Mutating a nanobody against a DUF2203 domain-containing protein

The target is a DUF2203 domain-containing protein from a Chloroflexota bacterium. Its site is a helical surface that mixes arginines and acidic side chains with a few hydrophobic ones. Every structure and binding effect described here is computed, and none has been measured.

Target sequence: MDSFDRYFTEEEANALLEELLPDIELLISTRNRIVEIQPEFDSGLQKALGNGGSHATGELLILMGRIQRLVERIQRTGALVKNLEQGLLDFPAEREGRTVYLCWQYGEPTVAYWHDIDAGFAGRQPL

Starting nanobody: QVQLAETGGGLVQPGGARTLSCAASESVSSFLSMGWYRQAPGKPRELVAEISKSGGTEYGDSLKGRFTISRDNAANTVNLQMNNLAPEDTALYYCNANVFRGGKGYSYWGQGTQVTVSS

Predicted structure:
Amino acid sequence: MDSFDRYFTEEEANALLEELLPDIELLISTRNRIVEIQPEFDSGLQKALGNGGSHATGELLILMGRIQRLVERIQRTGALVKNLEQGLLDFPAEREGRTVYLCWQYGEPTVAYWHDIDAGFAGRQPL
Amino acid sequence: QVQLAETGGGLVQPGGARTLSCAASESVSSFLSMGWYRQAPGKPRELVAEISKSGGTEYGDSLKGRFTISRDNAANTVNLQMNNLAPEDTALYYCNANVFRGGKGYSYWGQGTQVTVSS
Repeated sequence: MDSFDRYFTEEEANALLEELLPDIELLISTRNRIVEIQPEFDSGLQKALGNGGSHATGELLILMGRIQRLVERIQRTGALVKNLEQGLLDFPAEREGRTVYLCWQYGEPTVAYWHDIDAGFAGRQPL
Repeated sequence: QVQLAETGGGLVQPGGARTLSCAASESVSSFLSMGWYRQAPGKPRELVAEISKSGGTEYGDSLKGRFTISRDNAANTVNLQMNNLAPEDTALYYCNANVFRGGKGYSYWGQGTQVTVSS
């Protein structure tokens, strides 16, 4: 199913990205702190939040809670947090009559790539 | 090194109100987030309220509606208005700030201010 609550133009995705950047930086900073405390979370942290959070120490609980709140806040805008460790965001969009993702990775200056929904980051192409 | 100084703690009667203030040694407008956490004896430190650089706010689940966080860029503080206080709100309240510099995140904590709610 290729139905989303919001579809973005390139201009809209870039404008939203500019607004979200501080939250994305906090998300990445928080994830990196978690990995410093518990190196086994270097991969799969987003999935582990549903399983591992109840066993965490006091500081780790604070950090994991912040991750969850930040992801929720970002996703309420219609952007999708696809990968915490690489800082990947996707923005649902229409391109040539079909639904695609506009794709951005933390560190890139703008939203400049797209891919089909099932192609993932590895299949992305320049806009 | 960011330094955070909490003020406004003390003894308050049930149903009362209190404002906590956190002054920072650097401009609060440049921080990724600031917030308040609390810790009661024998319990883990928990979120009370958090405000991001973008202005978004988050509150602990049991605190929604009674507490309000705000940022005062001119006074260089982050404030927590607490209303309708109950004995369950008795705790040491900590200010937290998170910054991002040189591609790296740093987290700072104040020493805490005690709020005690008792009749």

Residues are numbered sequentially along each chain, not by an antibody scheme. At the start, the binder's Leu32 (in the CDR1 loop) and Asn98 and Phe100 (CDR3) cover the target's stretch from Pro22 to Ser29. In CDR2, Glu50 forms salt bridges with target Arg66 and Arg69, and Glu58 with Arg73 and Arg76. Framework residues Tyr37, Arg45 and Trp109 rest against target Ile62. Each design mutates the best design so far and is compared with it.

Under p.Lys104Ile, in CDR3, predicted affinity for the target holds steady. The lysine only grazes target Glu36, and the isoleucine finds no lasting partner, so little seems to be lost or gained. The starting design stays.

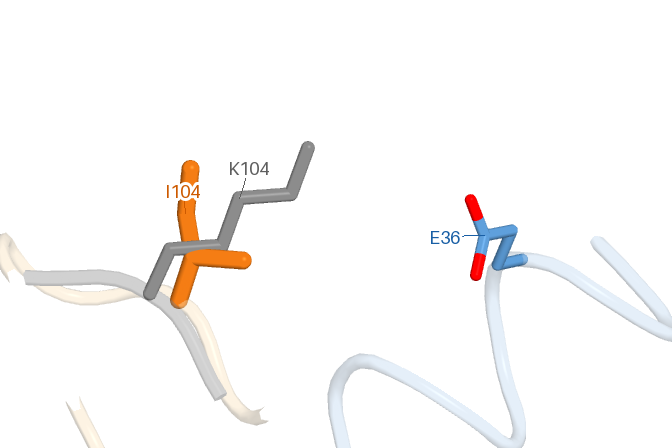
The p.Lys104Ile mutation near target Glu36, with the old side chain in gray, the new one in orange and target residues in blue. Only one of the repeated predictions is pictured each time, with dashes for its possible hydrogen bonds; the text goes by what most predictions agree on, which may be fewer bonds.

If p.Ser107Asp is made, the binder is predicted to bind better. This CDR3 serine has no stable contact, whereas aspartate forms a salt bridge with target Arg66, which gives up its bonds to the binder's Tyr37, Glu50 and Asn96. Nearby, binder Lys104 now pairs with target Glu36, and the Gly105 backbone hydrogen-bonds to target Ser29. The new charge pair plausibly anchors the loop. This becomes the best design so far.

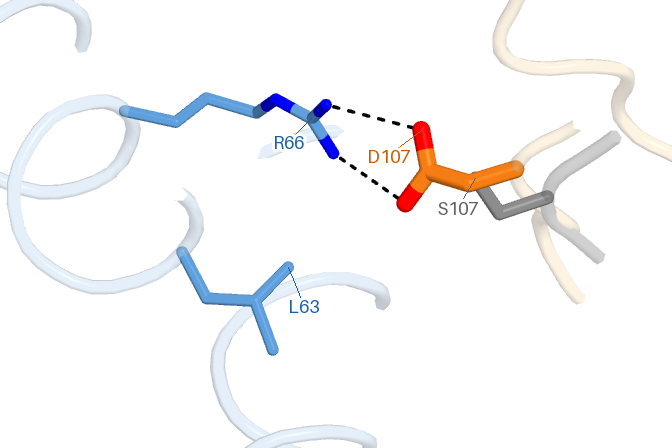
The p.Ser107Asp mutation with target Leu63 and Arg66.

For the p.Glu58Asp variant, we'd expect binding on par with the best design so far. The shorter CDR2 acid still lies against target Arg69 and pairs with Arg73 and Arg76, while binder Glu50 regains Arg66. Long, flexible arginines can probably accommodate either length. Glu58 stays.

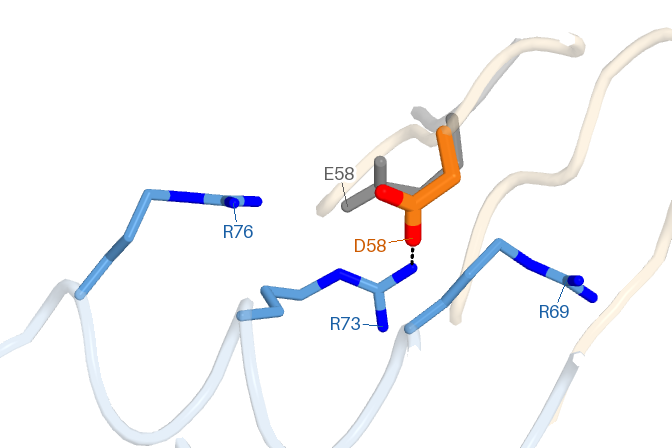
The p.Glu58Asp mutation with target Arg69, Arg73 and Arg76.

Following p.Lys104Ile, now with Asp107 present, the binder is predicted to bind more tightly. Lysine's salt bridge to target Glu36 gives way to isoleucine packing against Asn32 and Arg33. Binder Gly103 gains a backbone hydrogen bond to target Asn32, and Gly105 now bonds backbone to backbone with Ser29. The same mutation made no difference earlier, so Asp107 may position the loop where isoleucine can be useful. Ile104 is carried forward.

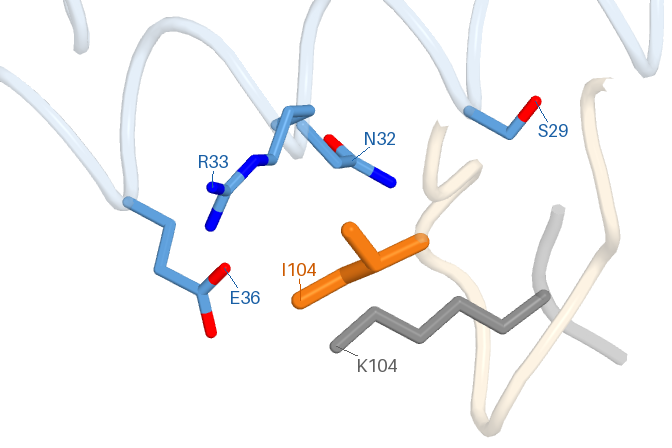
The p.Lys104Ile mutation with target Ser29, Asn32, Arg33 and Glu36.

Under p.Tyr106Asn, predicted affinity goes down. The CDR3 tyrosine lies against target Arg33 and Glu36 and hydrogen-bonds to the latter. Asparagine keeps none of this, and binder Gly103 loses its bond to target Asn32. A small amide apparently cannot replace the ring's reach and broad surface. Tyr106 stays.

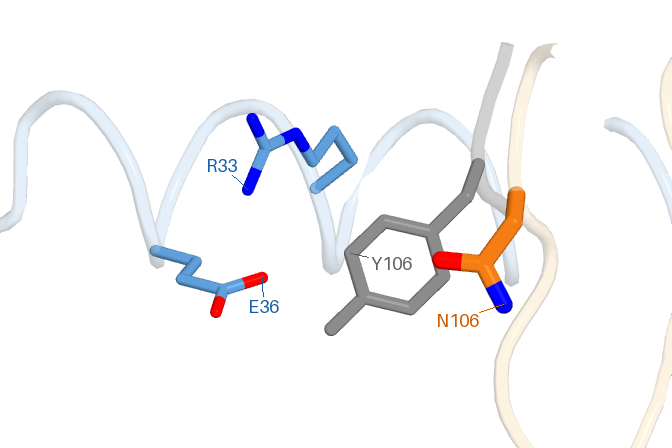
The p.Tyr106Asn mutation with target Arg33 and Glu36.

If p.Ile104His is made, the binder is expected to bind worse. Histidine merely brushes target Ser29 and Glu36, giving up isoleucine's packing on Asn32 and Arg33, and both flanking glycines lose their backbone bonds. The flat, polar ring seems to unsettle this part of the loop. Ile104 stays.

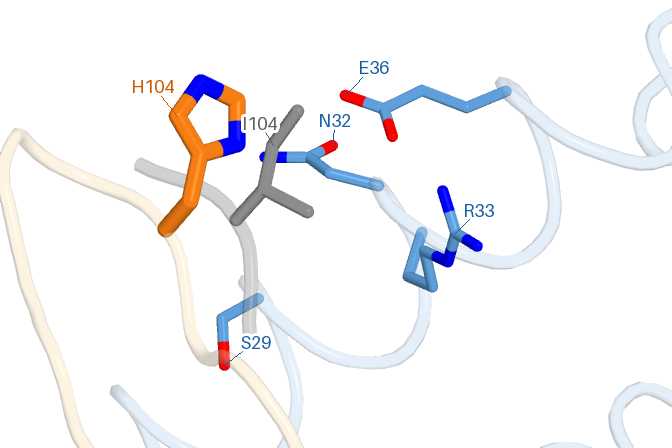
The p.Ile104His mutation with target Ser29, Asn32, Arg33 and Glu36.

For the p.Gly105Asp variant, we'd expect much weaker binding. This CDR3 glycine bonds to the backbone of target Ser29, and with aspartate the binder cannot be placed reliably, so there are no new contacts to read. Such a close approach may leave little room for a side chain, or need glycine's unusual backbone freedom. Gly105 stays.

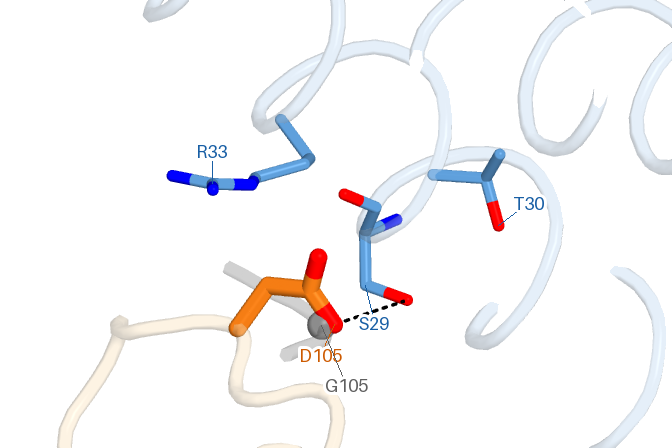
The p.Gly105Asp mutation with target Ser29, Thr30 and Arg33.

Following p.Ser52Leu, p.Glu58Asp and p.Phe100Leu together, the binder is predicted to bind more tightly. In CDR2, position 52 trades a hydrogen bond to target Asp23 for packing on Arg73, which also gains a hydrogen bond from the backbone of binder Thr57. Asp58 keeps target Arg69 and Arg73 but loses Arg76. In CDR3, Leu100 only skims target Ser29, where phenylalanine packed on Glu25 and Ser29. With such mixed changes, no single mutation can take the credit. All three are carried forward.

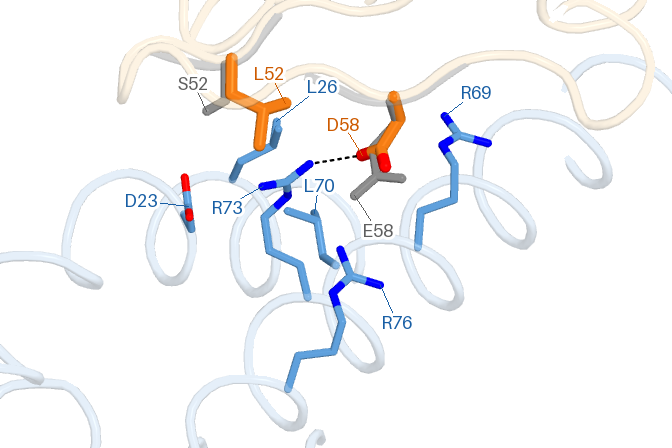
The p.Glu58Asp and p.Ser52Leu mutations with target Asp23, Leu26, Arg69, Leu70, Arg73 and Arg76.

Under p.Leu32Glu, p.Asn98Leu and p.Asp107Glu together, predicted affinity falls sharply. Binder Leu32 packs on target Glu25 and Leu26, while glutamate there hardly reaches Leu26. Leu98 keeps asparagine's contact with target Leu26 and adds Arg66, and Glu107 preserves the Arg66 salt bridge. Placing an acid beside an acidic and a hydrophobic residue is a plausible cause, but the three effects cannot be separated. None is kept.

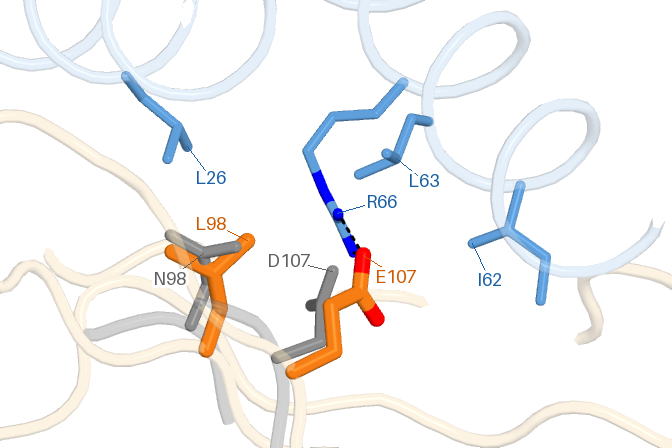
The p.Asp107Glu and p.Asn98Leu mutations with target Leu26, Ile62, Leu63 and Arg66.

If p.Ile104Ser is made, the binder is predicted to bind about equally well. Serine loses the packing on target Asn32 but keeps Arg33 and adds a hydrogen bond to Glu36. So the position need not be hydrophobic. What isoleucine and serine share, and lysine and histidine lack, is a fit against Arg33, which may matter more. Ile104 stays.

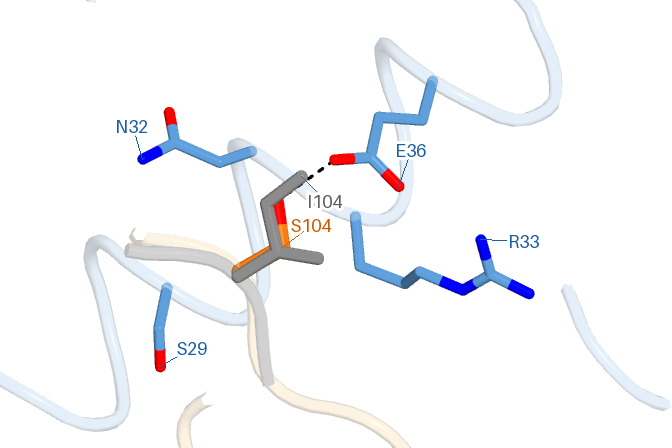
The p.Ile104Ser mutation with target Ser29, Asn32, Arg33 and Glu36.

For the p.Gly56Tyr variant, we'd expect binding to be about unchanged. This CDR2 glycine scarcely meets target Arg73, whereas tyrosine packs on it and hydrogen-bonds to Arg76. However, binder Glu50, Thr57 and Asp58 lose contacts with target Arg66, Arg73 and Arg69, respectively. The gains and losses seem to cancel, and Gly56 stays.

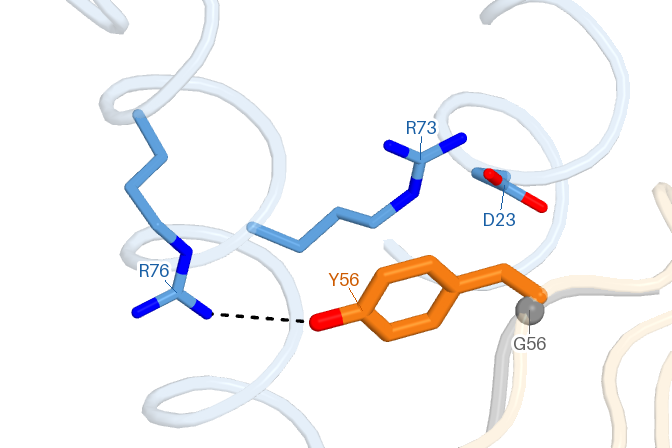
The p.Gly56Tyr mutation with target Asp23, Arg73 and Arg76.

Following p.Gly105Gln, the binder is predicted to bind less tightly. Glutamine looks well connected, hydrogen-bonding to target Ser29, Thr30 and Arg66. Yet the backbone-to-backbone bond with Ser29 goes, along with binder Gly103's bond to Asn32 and Ile104's packing. As with aspartate, adding a side chain probably disturbs the loop's close fit. Gly105 stays.

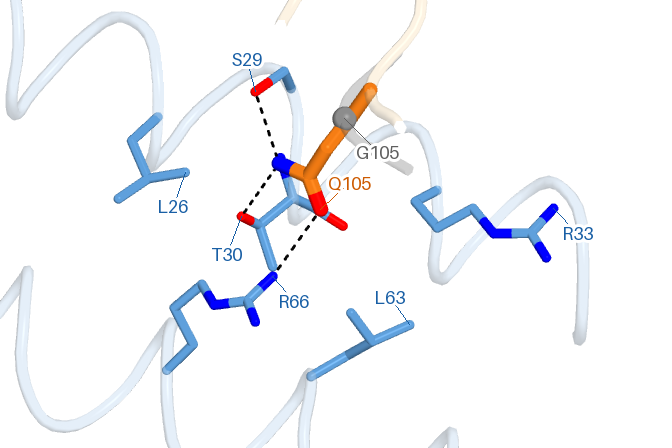
The p.Gly105Gln mutation with target Leu26, Ser29, Thr30, Arg33, Leu63 and Arg66.

Under p.Gly103Ser, predicted affinity holds steady. This CDR3 position bonds to target Asn32 through its backbone, which serine does as readily as glycine. Unlike position 105, it appears to have room for at least a small side chain. With no clear gain, Gly103 stays.

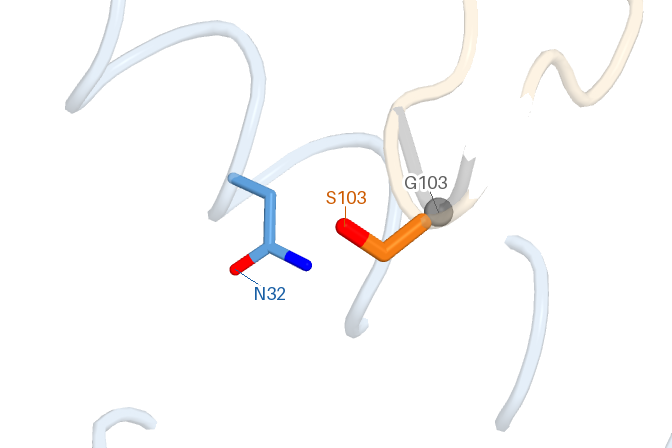
The p.Gly103Ser mutation with target Asn32.

If p.Leu32Lys, p.Glu50Tyr and p.Asn96Tyr are made together, the binder is expected to bind far worse. Beforehand, binder Leu32 packs on target Glu25 and Leu26, Glu50 pairs with Arg66 and Arg69, and Asn96 in CDR3 lies at the edge of Arg66. The variant has no dependable modelled position. Lost packing, lost charge pairing or crowding by the new rings could each contribute. None is kept.

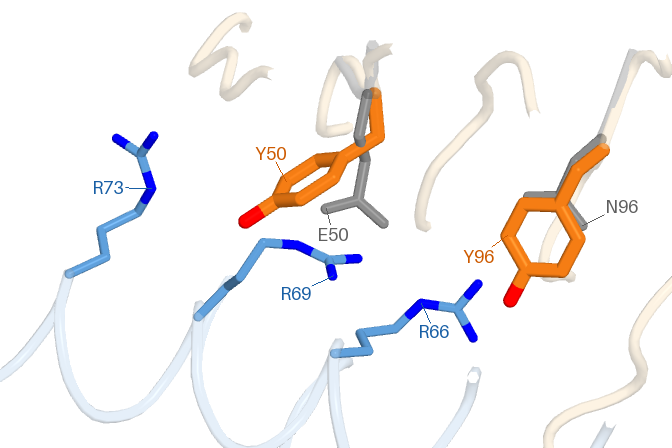
The p.Glu50Tyr and p.Asn96Tyr mutations, laid onto the earlier design's pose, with target Arg66, Arg69 and Arg73.

For the p.Asp107Lys variant, we'd expect far weaker binding. Aspartate's salt bridge to target Arg66 is no longer possible, and no trustworthy arrangement of the complex emerges. Repulsion between lysine and arginine is the likely reason, consistent with the earlier benefit of an acid here. Asp107 stays.

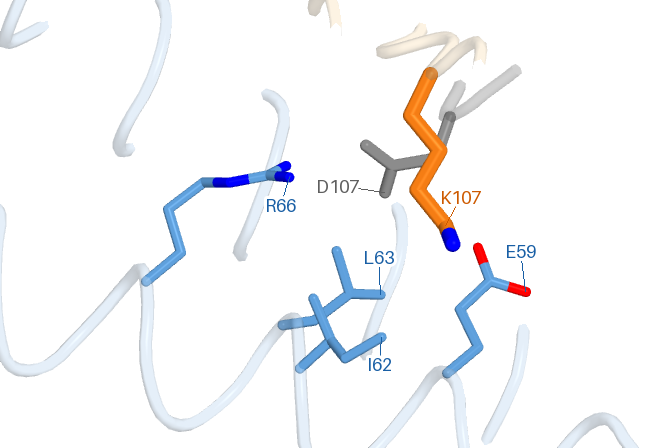
The p.Asp107Lys mutation with target Glu59, Ile62, Leu63 and Arg66.

Following p.Leu52Ser, the binder is predicted to bind about as tightly as the best design so far. The restored serine hydrogen-bonds to target Asp23 again, while leucine's packing and binder Thr57's backbone bond, both to target Arg73, disappear. This suggests that the earlier gain from three mutations does not depend on Leu52, though it leaves the roles of Asp58 and Leu100 unresolved. Leu52 stays.

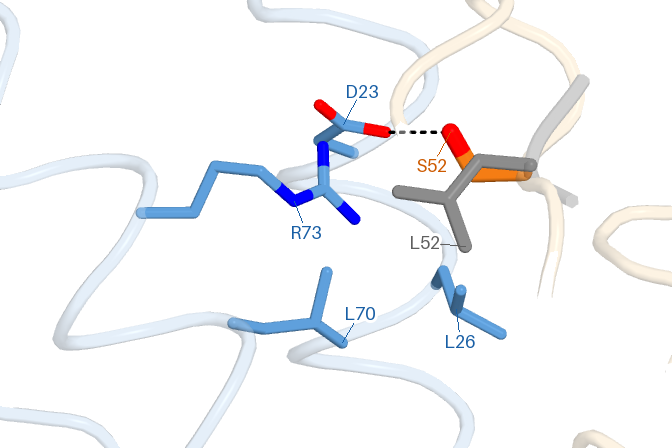
The p.Leu52Ser mutation with target Asp23, Leu26, Leu70 and Arg73.

The best design overall carries p.Ser52Leu, p.Glu58Asp, p.Phe100Leu, p.Lys104Ile and p.Ser107Asp. It is predicted to bind far better than the starting nanobody, and its interface is modelled with confidence.

Final nanobody: QVQLAETGGGLVQPGGARTLSCAASESVSSFLSMGWYRQAPGKPRELVAEILKSGGTDYGDSLKGRFTISRDNAANTVNLQMNNLAPEDTALYYCNANVLRGGIGYDYWGQGTQVTVSS

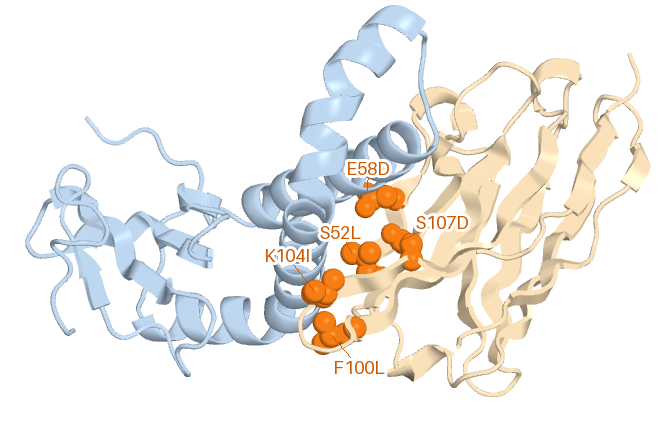
The whole final complex, with the target in pale blue, the binder in pale orange and side chains that differ from the start as orange spheres.

The predictions favor a binder that meets this target's arginines with acids and lays CDR3 closely along the helix from Ser29 to Glu36. The clearest preferences are in that loop: aspartate at binder position 107 facing target Arg66, glycine at 105 against Ser29, and tyrosine at 106 over Arg33 and Glu36. With Asp107 present, position 104 suits a side chain that settles against target Arg33, such as isoleucine or serine.

Elsewhere, the favored designs keep binder Glu50 and either acid at 58 facing the target's arginines, Leu32 against target Glu25 and Leu26, and framework Tyr37 and Trp109 on target Ile62. Of these positions, only 58 is tested alone. Binder positions 52, 56 and 103 tolerate the alternatives tried. The predictions argue against a positive charge at 107, a side chain at 105, a small amide at 106, and histidine or lysine at 104. They also discourage the combinations that put a charge at 32, although that position's share of the loss is unknown.